The binder covers a mostly helical surface of a bacterial MerR family transcriptional regulator, where exposed hydrophobic side chains lie among charged and polar ones. The binder is an antibody Fv. All structures here are computed, and each change in binding is a model's prediction for that variant rather than a measurement.

Target sequence: MSKVITAKEIASRFNLSYQVINRYTNAGLLQVVSKKGNIRMYDQLITEKRLKQILELINEGYPFVLIRKKIIGI

Starting design: VH: QVQLVQSGGEVKKPGASVKVSCKASGYTFSSSAISWVRQAPGQGLEWMGWIIPFFDDIKYAQKVQGRVSMTIDTHTSTANMELRSLRSDDTAVYYCAKERLSLSGGKLVGDIYVWGQGTTVTVSS VL: DVVMTQSPLSLPVTLGQPASISCRSSQSLLQSDGNNLLSWFQQRPGQSPRRLIYKASNRDSGVPDRFSGSGSGTDFTLKISRVEAEDVGVYYCMQNFEFPYTFGGGTKVEIK

Predicted complex (target, then binder):
């Protein structure tokens, strides 16, 4: 089953900045599944699936606002 | 059909700066990944870095780090690369290229698949 | 940095004959998902590069089937089964396994 990982582990695995992971969590683009104290924890497979969706929209040239709307429905 | 159209060639003196622009034709891009590659006369290709505005991700090759800035103007769908403190060995054709992004083994990967026509920058004393 | 070594540097070929270009990387380009993160580009005289092959063996849309890519890990090959006049140019391999992305030195294909 899927591994639960920290924001720092996501950043390292996906070669993205830790600040980006936090910003996109706050924007609803990435989903926290639990906390260990102050540390946000993510499901690795759910996060990978979400990032694949975002990358497809980036590749198609969608602006940020529309990508966010399509992903989170606002 | 995606086309990348670059600004015209330039002749510069050592110590000056140059700004090369790259505009998408056939669609608007505001979150797309753009990379820059240069080719010195009679030489091979050298990857200079990329910018992915959606992720605020900018990576520069070590050789040019500190002298280069990459930006994307979303209103004009224009990517810009500025190279400062020019040296004679910066003489090259500069290409912008569009990256297709994917995950491979859960890692963010870019694949260059569209190239601009190139911009010749000549640095001479 | 991953060093990409191409051979030969120059490849004179007779029209209609096969051509084979080698690319070797200083480390494995095989990702944990089974993909080899290597691309091949063609640069015709006076033109910008054009992608031929991605992920070692996948031919890009619109690329003739006389072009094929193979290999895994550190050793890769681009083959042209029957060279045509339009195939003249310089061919580059590129790794996209880790930053900075790096190119091979190029192989110049020309008709003899």
């Amino acid at each position: 089953m899927s591994k639960v990982i920290t924001a720092k582990e996501i950043a390292s695995r996906f070669n993205l900045s830790y600040q980006v992971i936090n910003r996109y969590t706050n924007a609803g683009l990435l989903q926290v599944v639990s906390k260990k104290g102050n540390i946000r924890m993510y499901d690795q497979l759910i996060t990978e699936k979400r990032l694949k969706q975002i990358l497809e929209l980036i590749n198609e040239g969608y602006p940020f606002v529309l990508i966010r709307k399509k992903i989170i429905g606002i | 059909q995606v086309q990348l159209v670059q600004s015209g060639g330039e002749v510069k003196k050592p110590g000056a700066s140059v700004k090369v622009s790259c505009k998408a034709s056939g669609y608007t891009f505001s979150s797309s990944a753009i990379s820059w590659v240069r080719q010195a006369p009679g030489q091979g290709l050298e990857w200079m870095g990329w910018i992915i505005p959606f992720f605020d991700d900018i990576k520069y090759a070590q050789k040019v780090q500190g002298r280069v800035s990459m930006t994307i103007d979303t209103h004009t769908s224009t990517a810009n690369m500025e190279l400062r403190s020019l040296r004679s060995d910066d003489t090259a054709v500069y290409y912008c290229a569009k990256e297709r992004l994917s995950l491979s083994g859960g890692k963010l990967v870019g694949d260059i698949y569209v190239w601009g026509q190139g911009t010749t920058v000549t640095v001479s004393s | 940095d991953v060093v990409m070594t191409q051979s030969p540097l120059s490849l004179p070929v007779t029209l209609g004959q096969p051509a084979s270009i080698s690319c070797r990387s200083s480390q494995s380009l095989l990702q944990s998902d089974g993909n080899n993160l290597l691309s091949w580009f063609q640069q015709r005289p006076g033109q910008s590069p054009r992608r031929l092959i991605y992920k070692a063996s996948n031919r890009d849309s619109g690329v003739p089937d006389r072009f094929s890519g193979s290999g895994s890990g550190t050793d890769f090959t681009l083959k042209i089964s029957r060279v045509e006049a339009e195939d003249v140019g310089v061919y580059y391999c590129m790794q996209n396994f880790e930053f900075p992305y790096t190119f091979g030195g190029g192989t110049k294909v020309e008709i003899k």

Binder residues carry H: or L: for the heavy or light chain, target residues have no prefix, and numbering runs sequentially along each chain. At the start, H:F54 and H:F55 of CDR-H2 lie against the patch around Y24 and I58. CDR-H3 gathers H:L101, H:L103 and H:L108 around L55, and its backbone hydrogen-bonds to R13 and N59. Each round applies swaps to the parent, the best design so far.

The H:G105->P variant is predicted to be a far worse binder than the parent. This CDR-H3 glycine hydrogen-bonds to R13 through its backbone, whereas proline makes no lasting contact, and the bond from H:K98 to N59 also goes. Proline restricts the backbone and lacks an amide hydrogen, either of which could upset this loop.

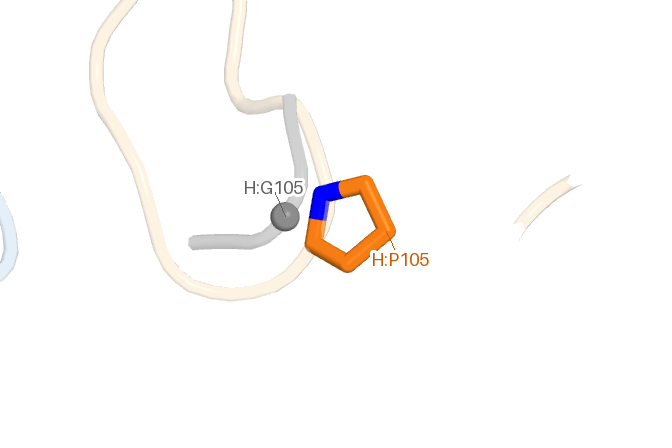
H:G105->P, with the old residue gray and the new one orange; target residues, blue in close-ups, are too distant to be drawn here. These views use one predicted model apiece and draw its polar contacts as dashes; the description keeps to bonds found in a majority of the models.

For H:S31->G + H:D57->S + H:G106->F + H:Y113->H, the computed verdict is a roughly equivalent binder. H:F106 in CDR-H3 reaches I5, R13, F14, Q44, T47 and E48, a surface the glycine only grazes. Meanwhile H:G31 in CDR-H1 gives up the serine's hold on I58 and Y62, and H:K59 and L:F99 let go of N15. Gains and losses may cancel, and the parent stays.

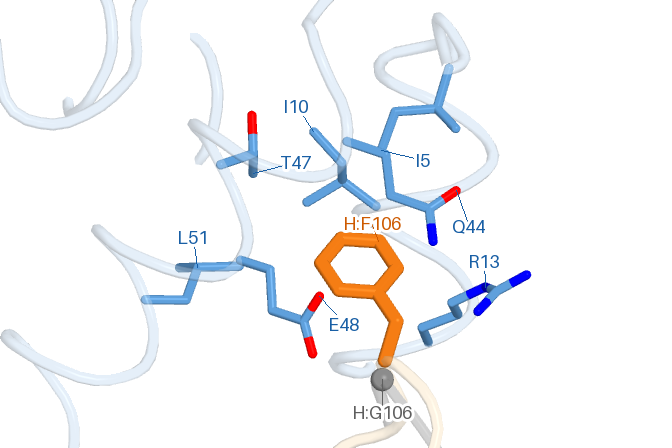
H:G106->F among target residues including I5, R13, Q44, T47 and E48.

With H:S30->G, the modelled interaction is essentially unaffected. Either residue at this CDR-H1 position only brushes the G61 to P63 loop, so the hydroxyl seems dispensable. H:S31 gains a backbone hydrogen bond with Y62, but the swap is not kept.

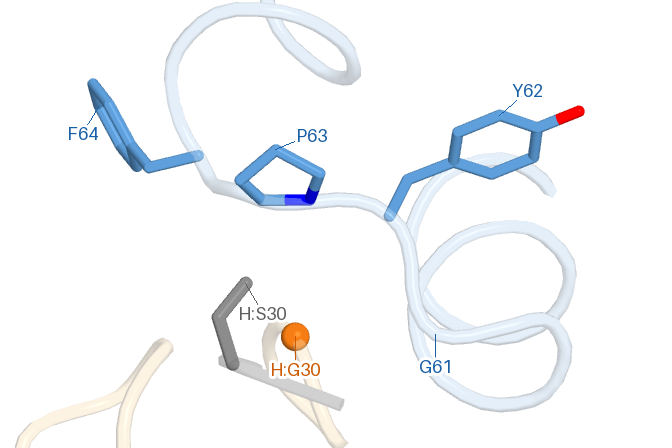
H:S30->G beside target G61, Y62, P63 and F64.

H:Y27->K + H:T28->N + H:F55->Y + H:G106->T is predicted to be highly detrimental to binding. H:Y55 keeps L16, L55 and I58 but loses V20 and Y24, perhaps because a hydroxyl fits poorly in this hydrophobic site. Contacts with N15 go too, as does that of H:L103 with E48. New contacts from H:N28 to P63 and from H:T106 to R13 and F14 do not compensate, though no single swap can be blamed.

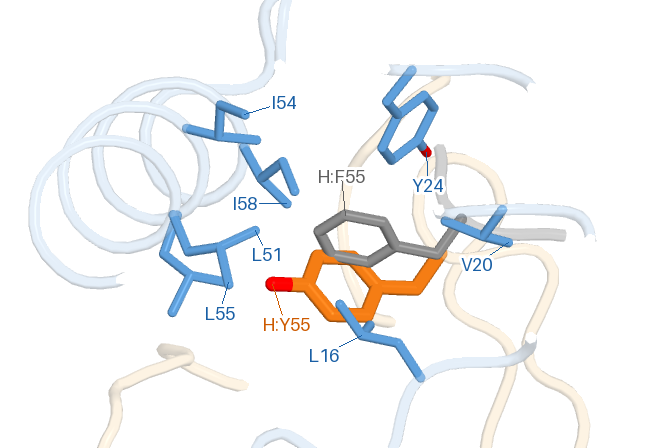
H:F55->Y among target residues including L16, V20, Y24, L55 and I58.

The predicted verdict on H:R100->A + H:L101->G + H:L103->I + H:G106->R is much worsened binding. This CDR-H3 variant cannot be placed reliably on the target, so its contacts are unknown. It alters two leucines that cover L55 in the parent, a plausible but unisolated cause.

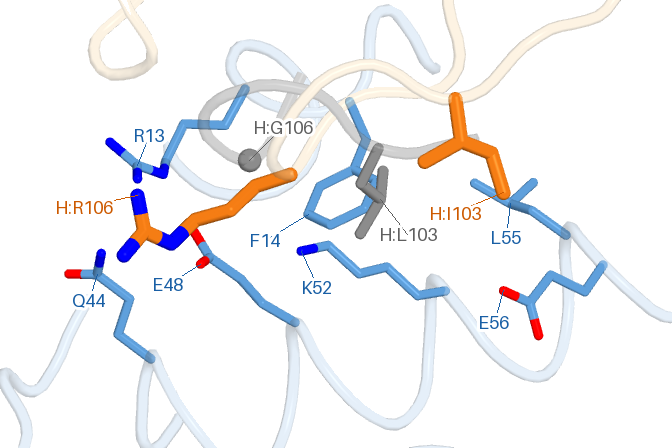
H:L103->I and H:G106->R with target residues including F14, E48, K52 and L55.

Applied to the parent, H:S102->T + H:G105->T + H:G106->L + H:D111->E favors binding in the model. H:L106 settles against R13, Q44, T47 and E48, and its backbone hydrogen-bonds with E48 and the backbone of F14. H:T105 preserves the bond to R13, while H:T102 and H:E111 make little or no contact, as before. H:F55 also gains F14. The leucine makes the most visible difference, but all four CDR-H3 swaps arrive together and are carried forward.

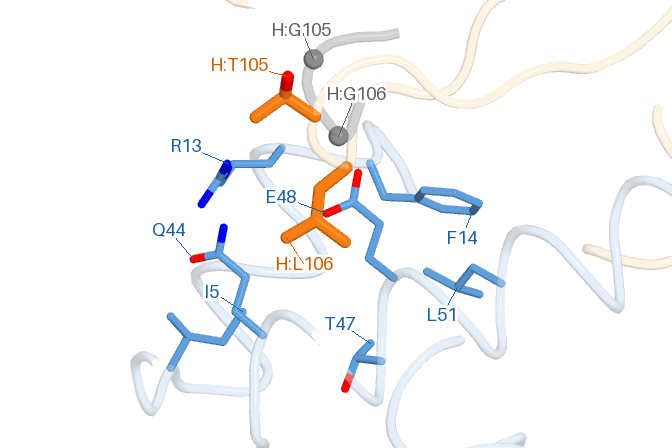
H:G106->L and H:G105->T with target residues including R13, F14, Q44 and E48.

The H:S31->K + H:F54->Y + H:L101->R + H:T105->I variant is expected to bind far worse than the new parent. No trustworthy complex emerges. In the parent, H:L101 rests on L55 and H:F54 lies among Y24, I54, I58, F64 and I67, so added charge or polarity could be costly, but there are no new contacts to confirm this.

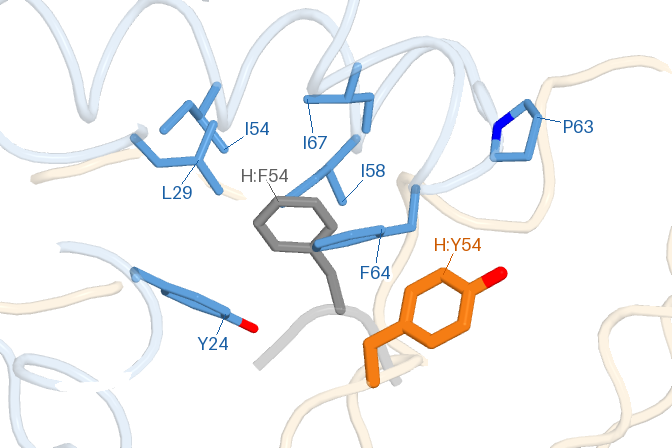
H:F54->Y, laid onto the parent's pose, with target residues including Y24, I58, F64 and I67.

For H:S31->W + H:F54->L + H:K59->Q + H:L108->H, the computed verdict is a severely impaired binder. Its placement is again uncertain. All three heavy-chain CDRs change at once, at residues that bond to Y62 and N15 or cover hydrophobic surface, and their effects cannot be separated.

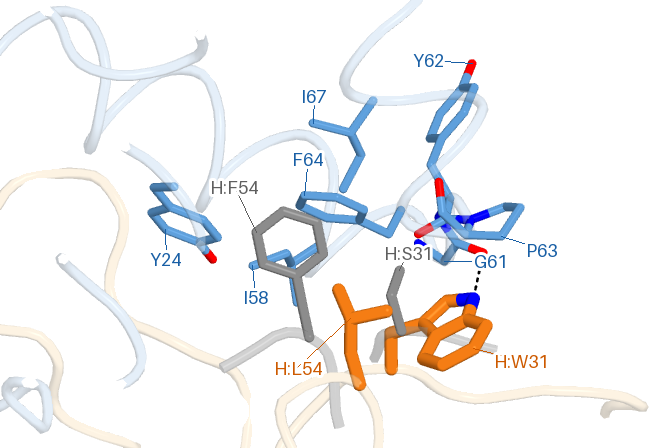
H:F54->L and H:S31->W with target residues including Y24, I58, Y62 and F64.

With H:L103->F, the modelled interaction suffers badly. Leucine fits among F14, E48, L51, K52 and L55, whereas phenylalanine loses E48 and K52. More distant contacts go as well, including H:F55 with F14 and H:D57 with L16. Both side chains are hydrophobic, so shape is the likely problem, with the rigid ring perhaps shifting how the binder sits.

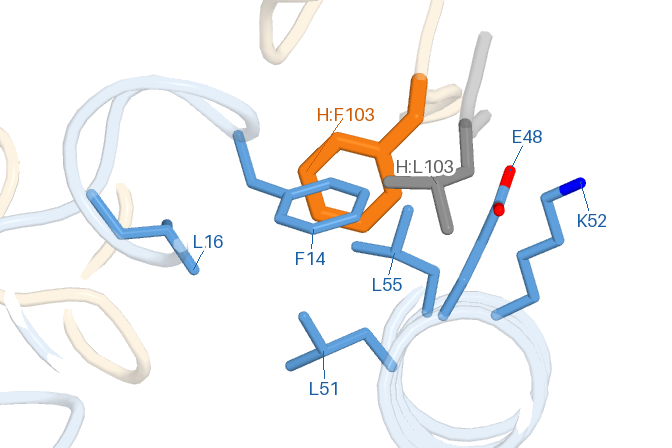
H:L103->F with target F14, L16, E48, L51, K52 and L55.

H:F55->L + H:R100->F + H:T105->G + H:K107->R is predicted to be strongly detrimental. The smaller H:L55 no longer reaches target F14 or L55, and its backbone bond to Y24 is gone. CDR-H3 loses its hydrogen bonds to R13 and F14, although H:F100 gains N59. The damage may come from either loop or both.

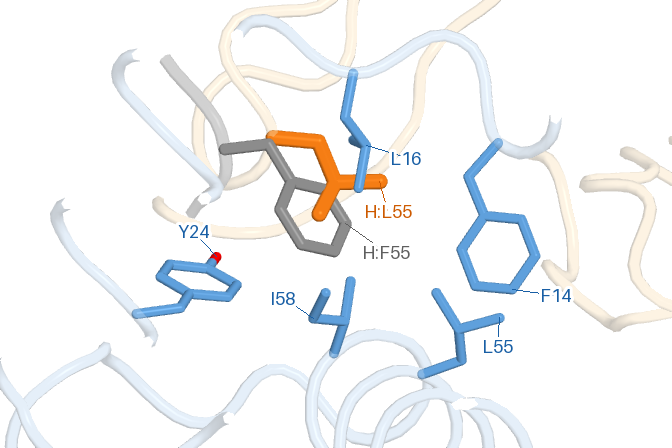
H:F55->L with target F14, L16, Y24, L55 and I58.

The predicted verdict on H:L106->G is worsened binding. Returning to glycine removes the packing against R13, Q44, T47 and E48, along with the backbone bonds to F14 and E48. This single reversion shows that the leucine contributes, probably by both covering surface and steadying the loop. The parent keeps it.

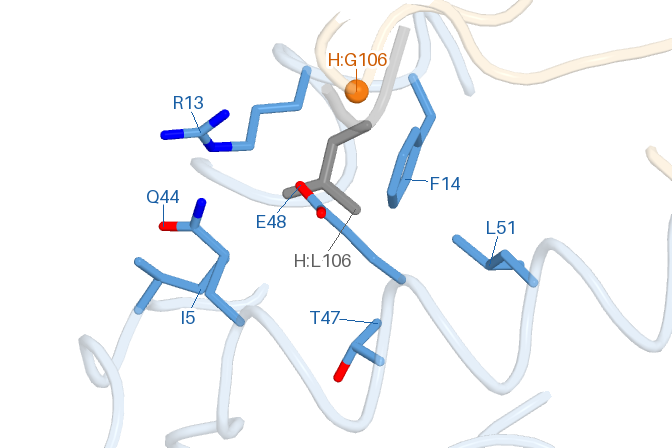
H:L106->G with target residues including R13, F14, Q44, T47 and E48.

Applied to the parent, H:L101->H sharply disfavors binding in the model. Leucine lies on L55 while its backbone bonds to N59, and with histidine no dependable pose is found. A polar ring probably substitutes poorly for an aliphatic side chain here, in keeping with the earlier variants carrying glycine or arginine.

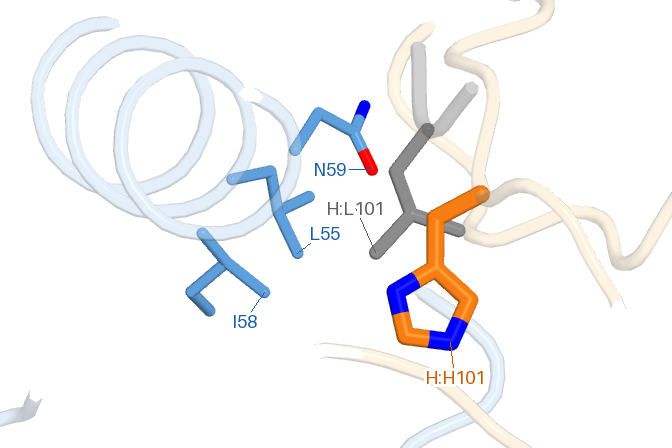
H:L101->H beside target L55, I58 and N59.

The H:F54->H variant is predicted to be a better binder than the parent. Histidine keeps I58 and F64, gives up packing against Y24, I54 and I67, and hydrogen-bonds to Y24 through its side chain. Its backbone now bonds to R23, which loses its salt bridge with H:D56. A ring that can pair with the tyrosine hydroxyl apparently suits this site better than broader hydrophobic contact. The swap is carried forward.

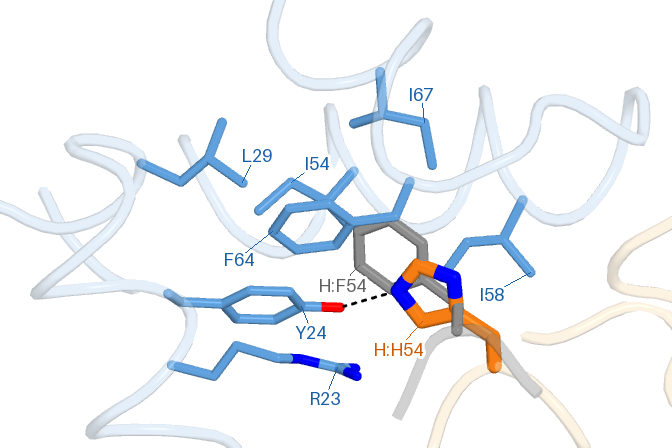
H:F54->H with target residues including R23, Y24, I58 and F64.

For H:H54->F + H:R100->F + H:T102->F + H:L103->Y, the computed verdict is a greatly impaired binder. H:F54 recovers its packing but forfeits the side-chain bond to Y24, and H:F100 trades a salt bridge with E56 for contact with N59. H:Y103 loses E48, as phenylalanine does. The single swaps make positions H:54 and H:103 reasonable suspects.

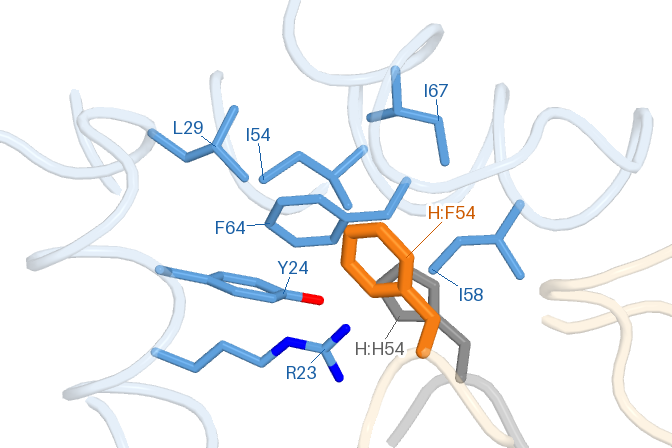
H:H54->F with target residues including Y24, I54, I58, F64 and I67.

With H:A33->G, the modelled interaction is about unchanged. Neither residue at this CDR-H1 position holds on to the target, and a new contact between H:S31 and I58 brings no clear benefit. The parent retains alanine.

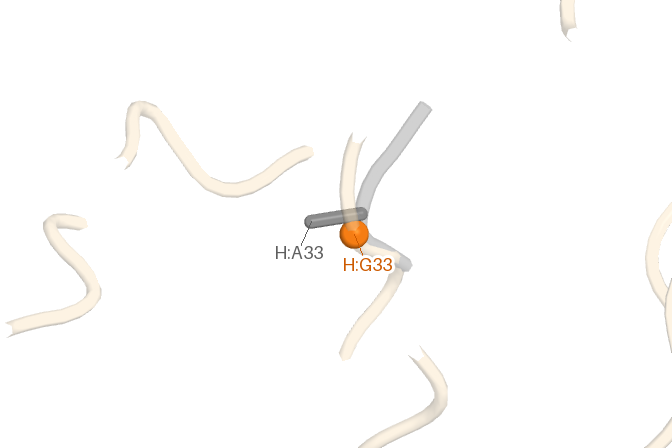
H:A33->G, with no target residue near enough to be drawn.

H:E99->L is predicted to be beneficial for binding. Both side chains, near the base of CDR-H3, merely skim N59, although neighboring H:R100 now rests against it. Direct contacts explain little here, and an effect on the loop's shape or charge is possible. The swap joins the parent.

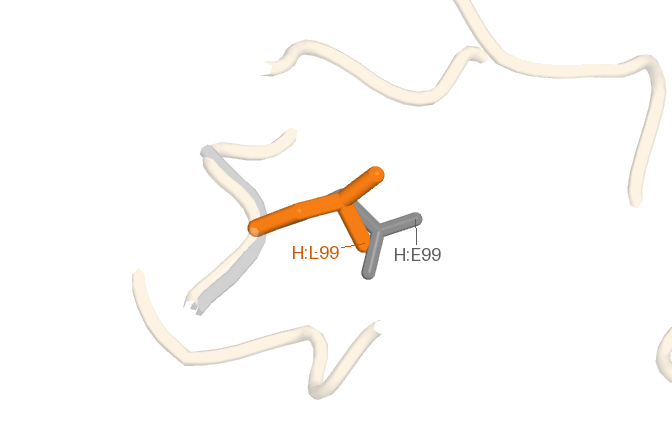
H:E99->L, with no target residue within drawing distance.

The predicted verdict on H:S30->H + H:S31->Q + H:L101->P + H:T105->D is much worsened binding. Proline preserves the contacts with L55 and N59, and the CDR-H1 residues remain marginal. H:D105 loses the backbone bond that the parent's threonine now makes to E48, possibly through repulsion between the carboxylates. CDR-H2 also loses contacts with F14, N15 and L16, so the cause stays unresolved.

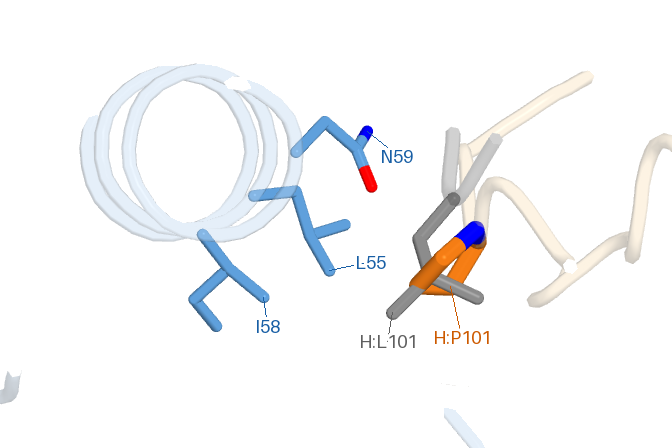
H:L101->P beside target L55, I58 and N59.

Applied to the parent, H:Y27->L + H:D57->L + H:L99->E + H:L103->M strongly disfavors binding in the model. H:L27 loses G61, H:L57 loses L16, and H:M103 keeps most of the leucine's partners but not L55. The set also undoes the favorable swap at H:99, so several losses may add up.

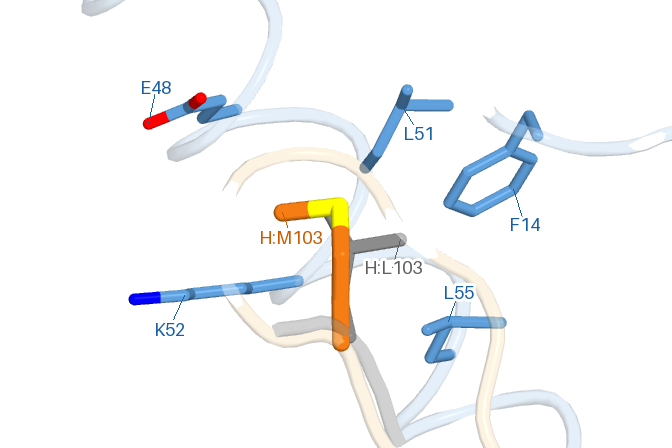
H:L103->M with target F14, E48, L51, K52 and L55.

The best design overall carries H:F54->H + H:E99->L + H:S102->T + H:G105->T + H:G106->L + H:D111->E. It is predicted to bind far better than the start, with a confidently modelled interface.

Final design: VH: QVQLVQSGGEVKKPGASVKVSCKASGYTFSSSAISWVRQAPGQGLEWMGWIIPHFDDIKYAQKVQGRVSMTIDTHTSTANMELRSLRSDDTAVYYCAKLRLTLSTLKLVGEIYVWGQGTTVTVSS VL: DVVMTQSPLSLPVTLGQPASISCRSSQSLLQSDGNNLLSWFQQRPGQSPRRLIYKASNRDSGVPDRFSGSGSGTDFTLKISRVEAEDVGVYYCMQNFEFPYTFGGGTKVEIK

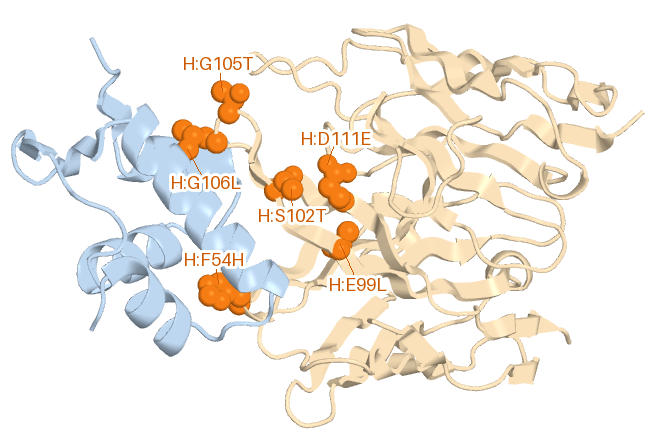
The whole final complex, with the target pale blue, the binder pale orange and the side chains that differ from the start as orange spheres.

The predictions favor a binder that covers the surface formed by F14, L16, L55 and I58 with closely fitting hydrophobic side chains: phenylalanine at H:55 and leucines at H:101, H:103 and H:108. Single swaps support the choices at H:101 and H:103, while H:55 and H:108 are changed only in combinations. Around that core, the favored residues are a leucine at H:106 reaching toward Q44 and E48, a histidine at H:54 that hydrogen-bonds to Y24, and leucine over glutamate at H:99, probably for indirect reasons. The CDR-H3 backbone should stay able to bond with F14, E48 and N59, whereas H:30 and H:33 tolerate glycine. The predictions argue against proline at H:105, an aromatic ring at H:103, a polar replacement at H:101 and the removal of the side chain at H:106.